User: The target is a DUF551 domain-containing protein: MIDEKKITEASDAYIGYPKEVDEGVETSMRRDAFRAGVEWFKQALWHDASEEPQVAKQILVQWLNEGEVDYEVDWVYPGVDWCIYVKNNNIIKWCYIDNLH

My starting design is a 94-residue minibinder: GPPPREVARMTLESPDGREYVLTLYLYASDDGEIEKVELEIEDYETGEVLEVITDPEEIKEILEEVEERFKSPEVLEELESAKKFLKYAIEQLQ

How does it sit on the target?

Expert: All structures and outcomes here are computed predictions, so real binding may differ. The binder's L26, I34, F85 and Y88 gather around Y77 in a target loop, and G32 makes a backbone hydrogen bond to it. Along the binder's second helix, K84 rests on target G79, S81 hydrogen-bonds to the backbone of target D81, and E78 pairs with target K87.

On the binder's first strand, R5 forms a salt bridge with target D74, and E6 makes a backbone hydrogen bond to target N89. Just before that strand, P2 and P3 lie against target E72.

User: What is the expected effect of R9→Q with E78→N on binding?

Expert: They are expected to diminish it, so the start remains the running best. Strand position 9 only grazes target N88 either way. On the helix, the shorter, neutral N78 loses the salt bridge to target K87 and the hydrogen bond to target N88. That is the likelier cause, though the substitutions come together.

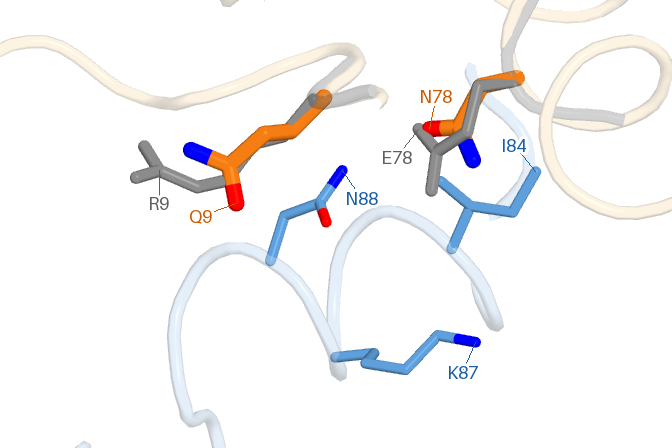
E78→N and R9→Q near target I84, K87 and N88, with old side chains gray, new ones orange and target residues blue. The close-ups each come from a single predicted structure, whose polar contacts are dashed; the text counts only contacts that most of the models share.

User: Up, down, or flat: binding after P3→I with R5→L?

Expert: Far down, by prediction. The design has no reliable placement, so its new contacts are unknown. P3 lay against target E72, while R5 paired with target D74 and hydrogen-bonded to target Y85. Leucine can supply neither polar interaction.

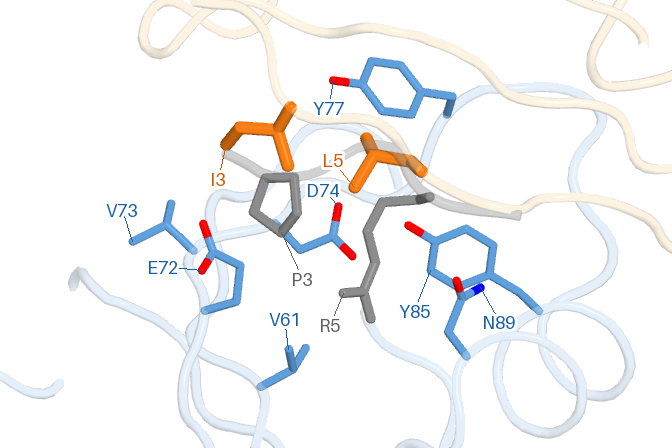
R5→L and P3→I laid onto the earlier design's pose, near target E72, D74, Y85 and N89.

User: Would V7→W with E78→I make the binder better?

Expert: Probably not; it looks far worse, and how it would dock is uncertain. Isoleucine cannot replace E78's bonds to target K87 and N88. Tryptophan may also be too bulky on the first strand, where V7 lightly touched target V80, I84, Y85 and N88.

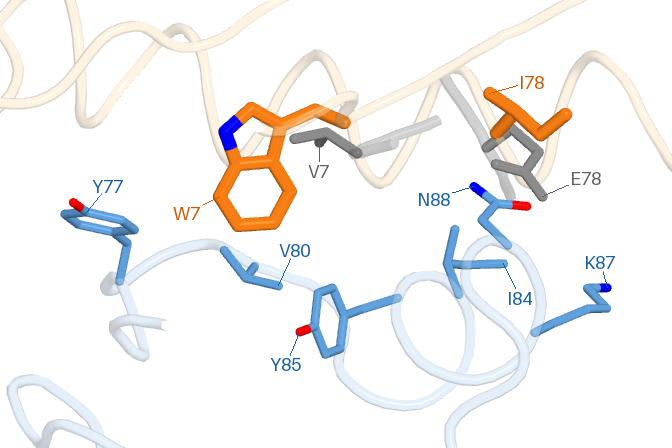
V7→W and E78→I with target V80, I84, Y85, K87 and N88.

User: What should K84→N do to binding?

Expert: It is expected to enhance binding, and this design becomes the running best. Both side chains rest on target G79, and binder S81 now also packs against target D81. A compact, neutral residue may fit better beside this target loop, though the contacts say little about why.

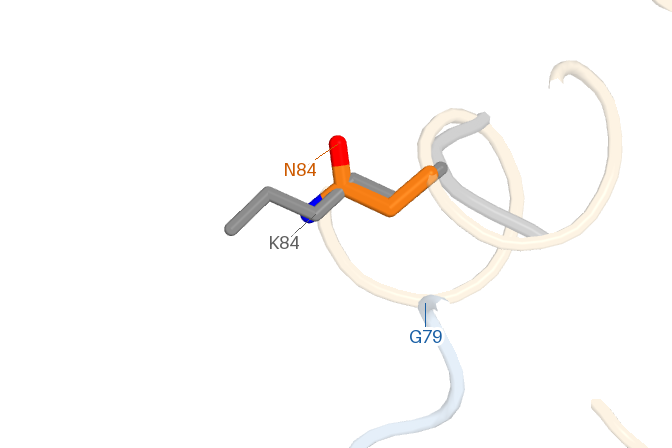
K84→N beside target G79.

User: With N84 carried forward, is binding up, down, or flat after A8→Q?

Expert: Predicted to go far down. On the first strand, A8 only brushed target N88. Glutamine packs against target I84, but binder E78 loses its bonds to target K87 and N88. The larger side chain seems to disturb that pairing, and new contacts from binder E6 and S81 do not compensate.

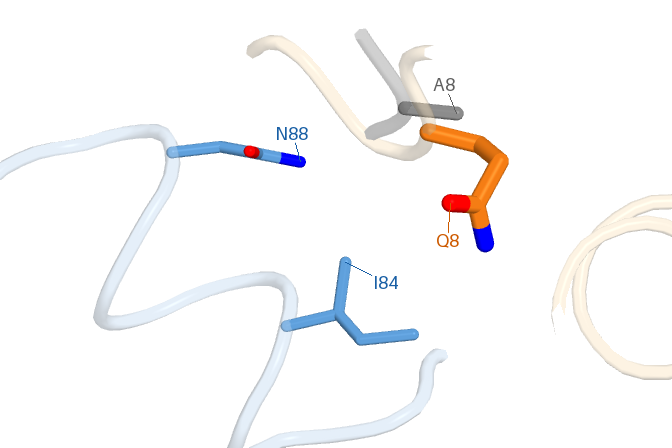
A8→Q near target I84 and N88.

User: Would G32→N improve the binder?

Expert: Probably not; it looks worse. This loop position keeps its backbone hydrogen bond to target Y77, and asparagine adds a hydrogen bond to target Q58 and packing on target W75. Those gains do not explain the decline. Perhaps the loop needs a backbone shape that glycine adopts more easily.

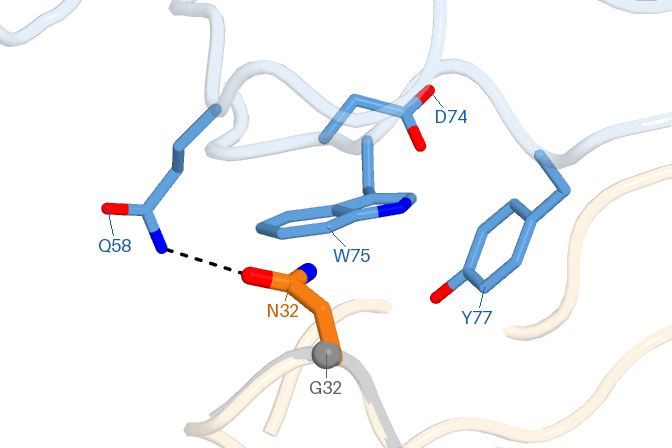
G32→N with target Q58, D74, W75 and Y77.

User: What is the expected effect of S81→N?

Expert: Binding is expected to weaken. Like serine, asparagine packs against target D81 and hydrogen-bonds to its backbone. Both it and its helix neighbour E77 also gain contact with target I84, so the contacts offer no clear reason for the drop.

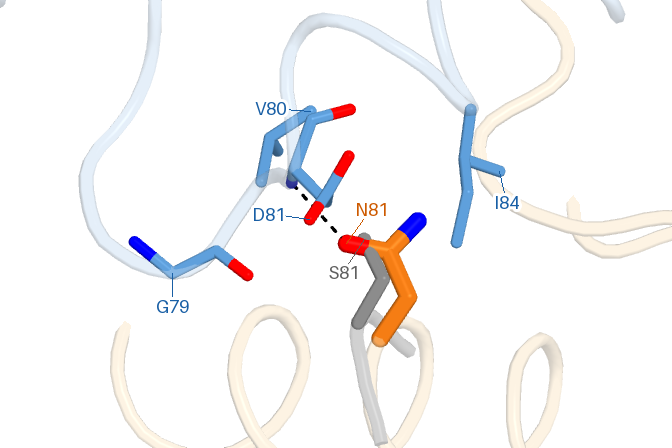
S81→N with target G79, V80, D81 and I84.

User: Up, down, or flat after E6→K?

Expert: Up, by prediction, making this the running best. The strand keeps its backbone hydrogen bond to target N89, and lysine adds packing against target N88. A positive charge may also suit a target that is acidic overall, although lysine forms no salt bridge here.

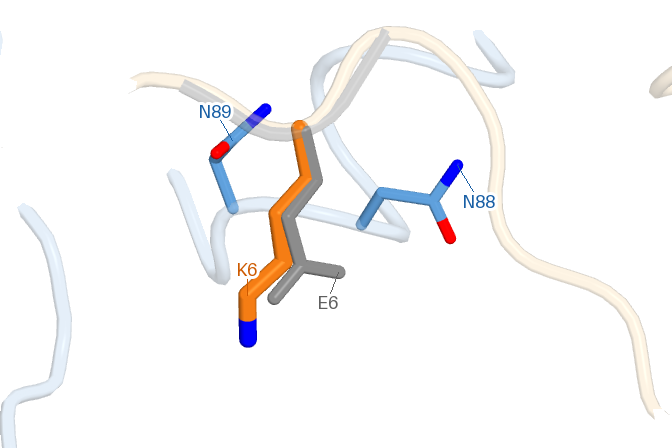
E6→K beside target N88 and N89.

User: From the design with K6 and N84, would N84→L be better?

Expert: Probably not; the prediction is worse. Leucine still rests on target G79, while binder S81 stops packing against target D81. Since asparagine also outperforms lysine, this helix position seems to prefer a short polar side chain.

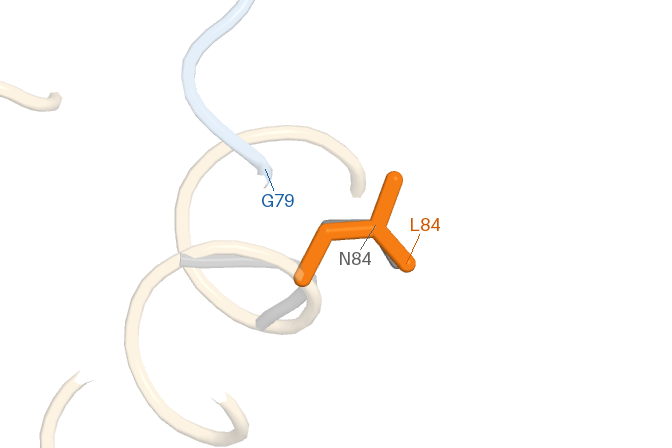
N84→L beside target G79.

User: How are L26→F and I34→N together expected to affect binding?

Expert: They are expected to diminish it greatly. On the second strand, F26 still meets target Y77, but in the loop, N34 gives up isoleucine's packing on that ring. Binder G32 also loses its hydrogen bond to target Y77, and P2 leaves target E72. Disrupting the nonpolar cluster around the tyrosine is a plausible cause, though neither substitution is tested alone.

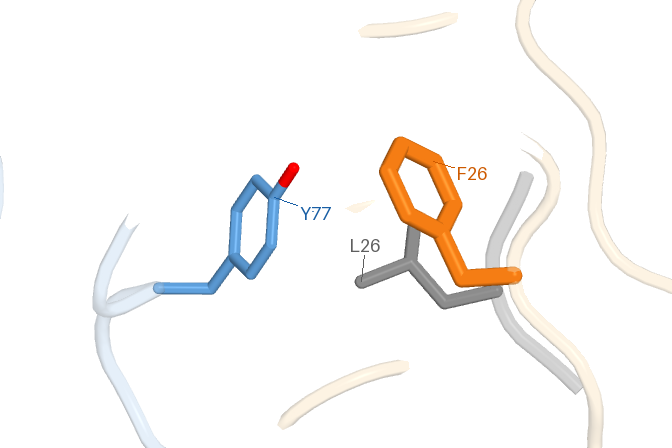
L26→F against target Y77.

User: Is binding up, down, or flat with P2→E and F85→W?

Expert: Sharply down in the prediction. Where proline packed against target E72, glutamate brings a like charge close. W85 keeps phenylalanine's contacts with target Y77 and V80 and reaches target Y85, but binder S81 and N84 lose their hold on target D81 and G79. Repulsion, a helix nudged by the larger ring, or both could be responsible.

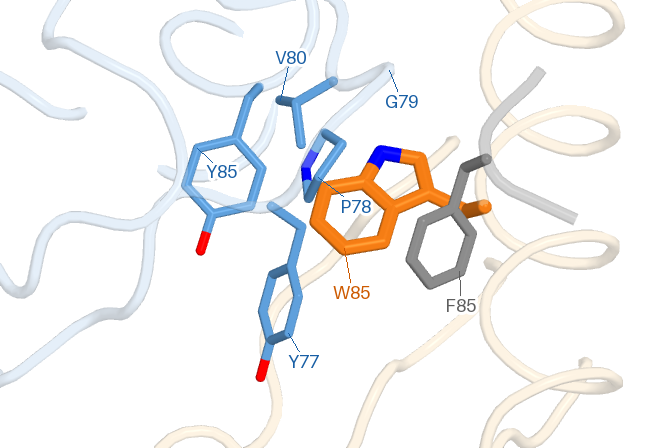
F85→W among target Y77, G79, V80 and Y85.

User: Would A8→Q with G32→V make a better binder?

Expert: Probably not; it looks far worse. V32 keeps the backbone bond to target Y77 and adds packing on target V73, D74 and W75. Q8 only skims target I84 and N88, yet binder E78 again loses its bonds to target K87 and N88. As with the single substitutions at these positions, extra bulk seems poorly tolerated.

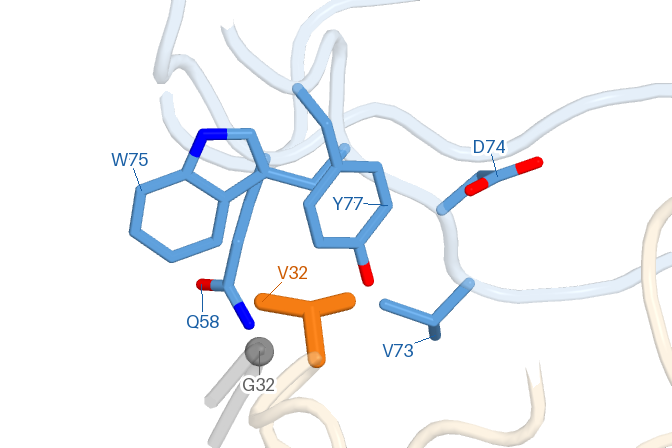
G32→V with target V73, D74, W75 and Y77.

User: What should I expect from R5→L with N84→A?

Expert: Much weaker predicted binding. Leucine touches target D74 and Y85 but loses arginine's salt bridge and hydrogen bond, leaving a nonpolar group against a carboxylate. A84 still meets target G79. The contacts point mainly to position 5, although alanine may contribute.

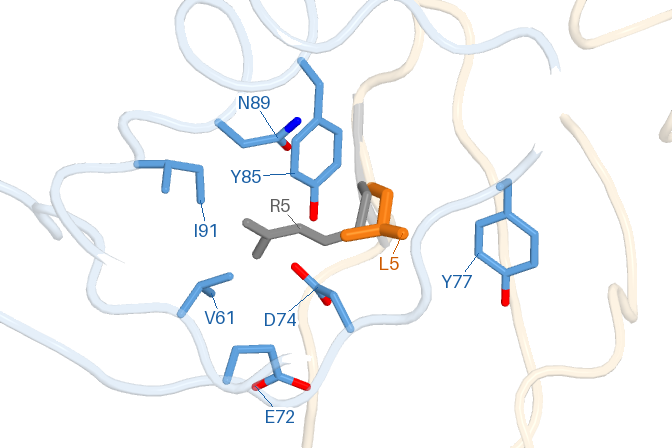
R5→L near target D74, Y85 and N89.

User: Up, down, or flat: K6→A with A28→F?

Expert: Far down, as modelled, with no dependable bound arrangement to inspect. Alanine removes the lysine side chain that lay against target N88. Phenylalanine puts a rigid ring on the second strand, where A28 scarcely reached target Y77. Their effects cannot be separated.

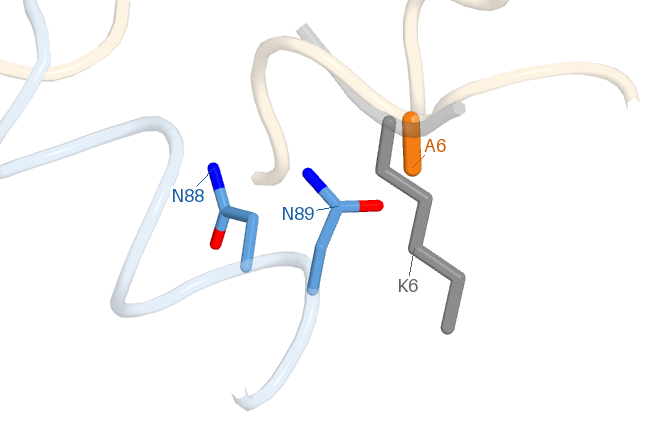
K6→A laid onto the earlier design's pose, beside target N88 and N89.

User: Would D31→E make the binder better?

Expert: Probably not; it looks about the same, and the running best keeps D31. Either acidic loop residue only grazes target W75. Binder S81 loses its packing against target D81 here too, which suggests that this contact matters little by itself.

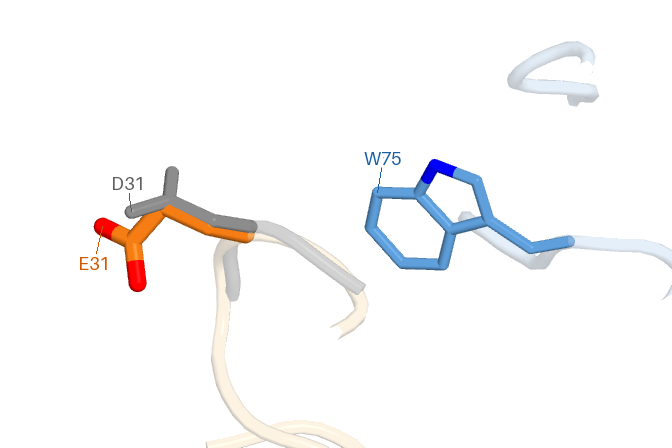
D31→E near target W75.

User: What is the expected effect of E78→R?

Expert: It is expected to diminish binding greatly. Arginine loses the salt bridge to target K87 and the hydrogen bond to target N88, and merely brushes target I84. Binder E77 also ends up near the like-charged target D81. This lone substitution supports the inference that the target's helix favors a negative partner here.

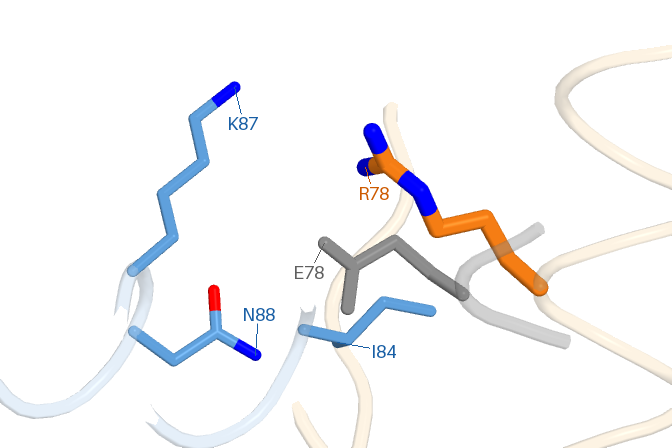
E78→R with target I84, K87 and N88.

User: Does binding go up, down, or stay flat with N84→P and F85→R?

Expert: It is predicted to fall steeply, and the design cannot be placed with confidence. Proline may distort the helix where N84 met target G79, while arginine replaces the aromatic ring that lay against target Y77 and V80 with a charge. Either could be damaging.

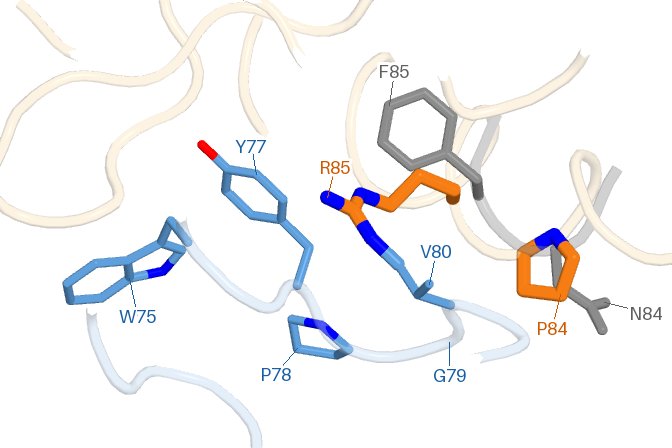
F85→R and N84→P near target Y77, P78, G79 and V80.

User: Would V7→I with A28→R improve the binder?

Expert: Probably, yes; the prediction makes this the running best. V7 made only glancing contacts, whereas the slightly larger I7 packs against target Y85. A28 hardly reached target Y77, whereas R28 lies against target W75 and Y77 and forms a salt bridge with target D74. Arginine plausibly suits this mix of aromatic rings and an acid. Binder P2 also gains contact with target W75, and P3 and R5 with target W63. Neither substitution can take the credit alone.

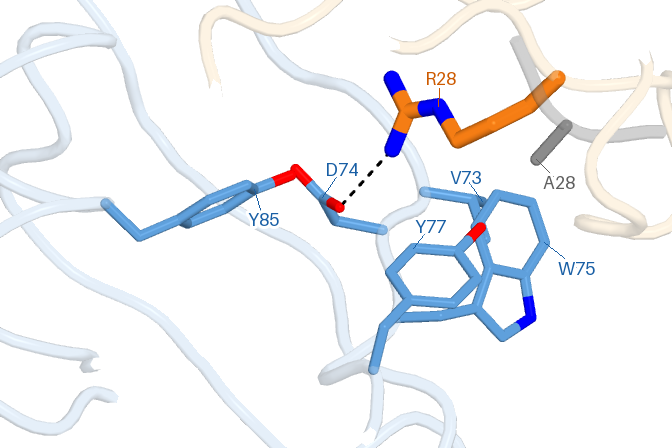
A28→R with target D74, W75, Y77 and Y85.

User: Which design is best overall?

Expert: The one carrying E6→K, V7→I, A28→R and K84→N. It is predicted to be far better than the start, with a confidently modelled interface.

Its sequence is: GPPPRKIARMTLESPDGREYVLTLYLYRSDDGEIEKVELEIEDYETGEVLEVITDPEEIKEILEEVEERFKSPEVLEELESAKNFLKYAIEQLQ

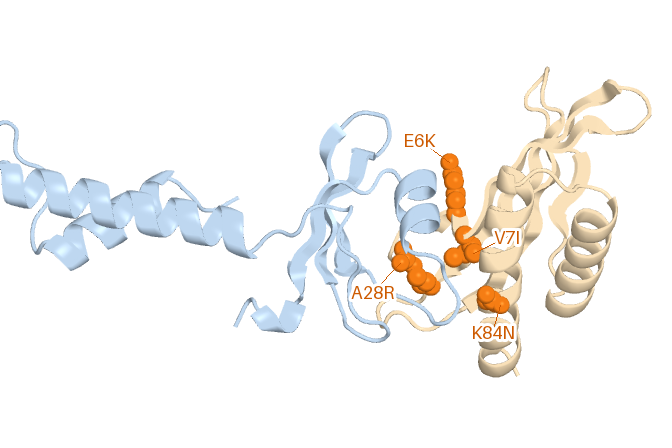
The final complex, with the target pale blue, the binder pale orange and side chains that differ from the start as orange spheres.

User: What does this target want from a binder?

Expert: The predictions favor a nonpolar and aromatic cluster around target Y77, supplied by binder L26, I34, F85 and Y88. Around it they favor complementary charges: binder R5 and R28 for target D74, and binder E78 for target K87, with a hydrogen bond to target N88. On the binder's first strand, lysine suits position 6, and isoleucine at 7 does well alongside R28. Facing target G79 and D81, they favor the compact polar binder residues N84 and S81.

They disfavor removing the charge at binder position 5 or 78, enlarging A8, G32 or S81, and placing leucine at 84. Paired substitutions also caution, less directly, against an acid at binder position 2, proline at 84, large rings at 7 or 28, and polar or bulkier replacements in the cluster around target Y77. Added contacts alone are not enough: the designs predicted to improve all preserve that cluster and the existing salt bridges.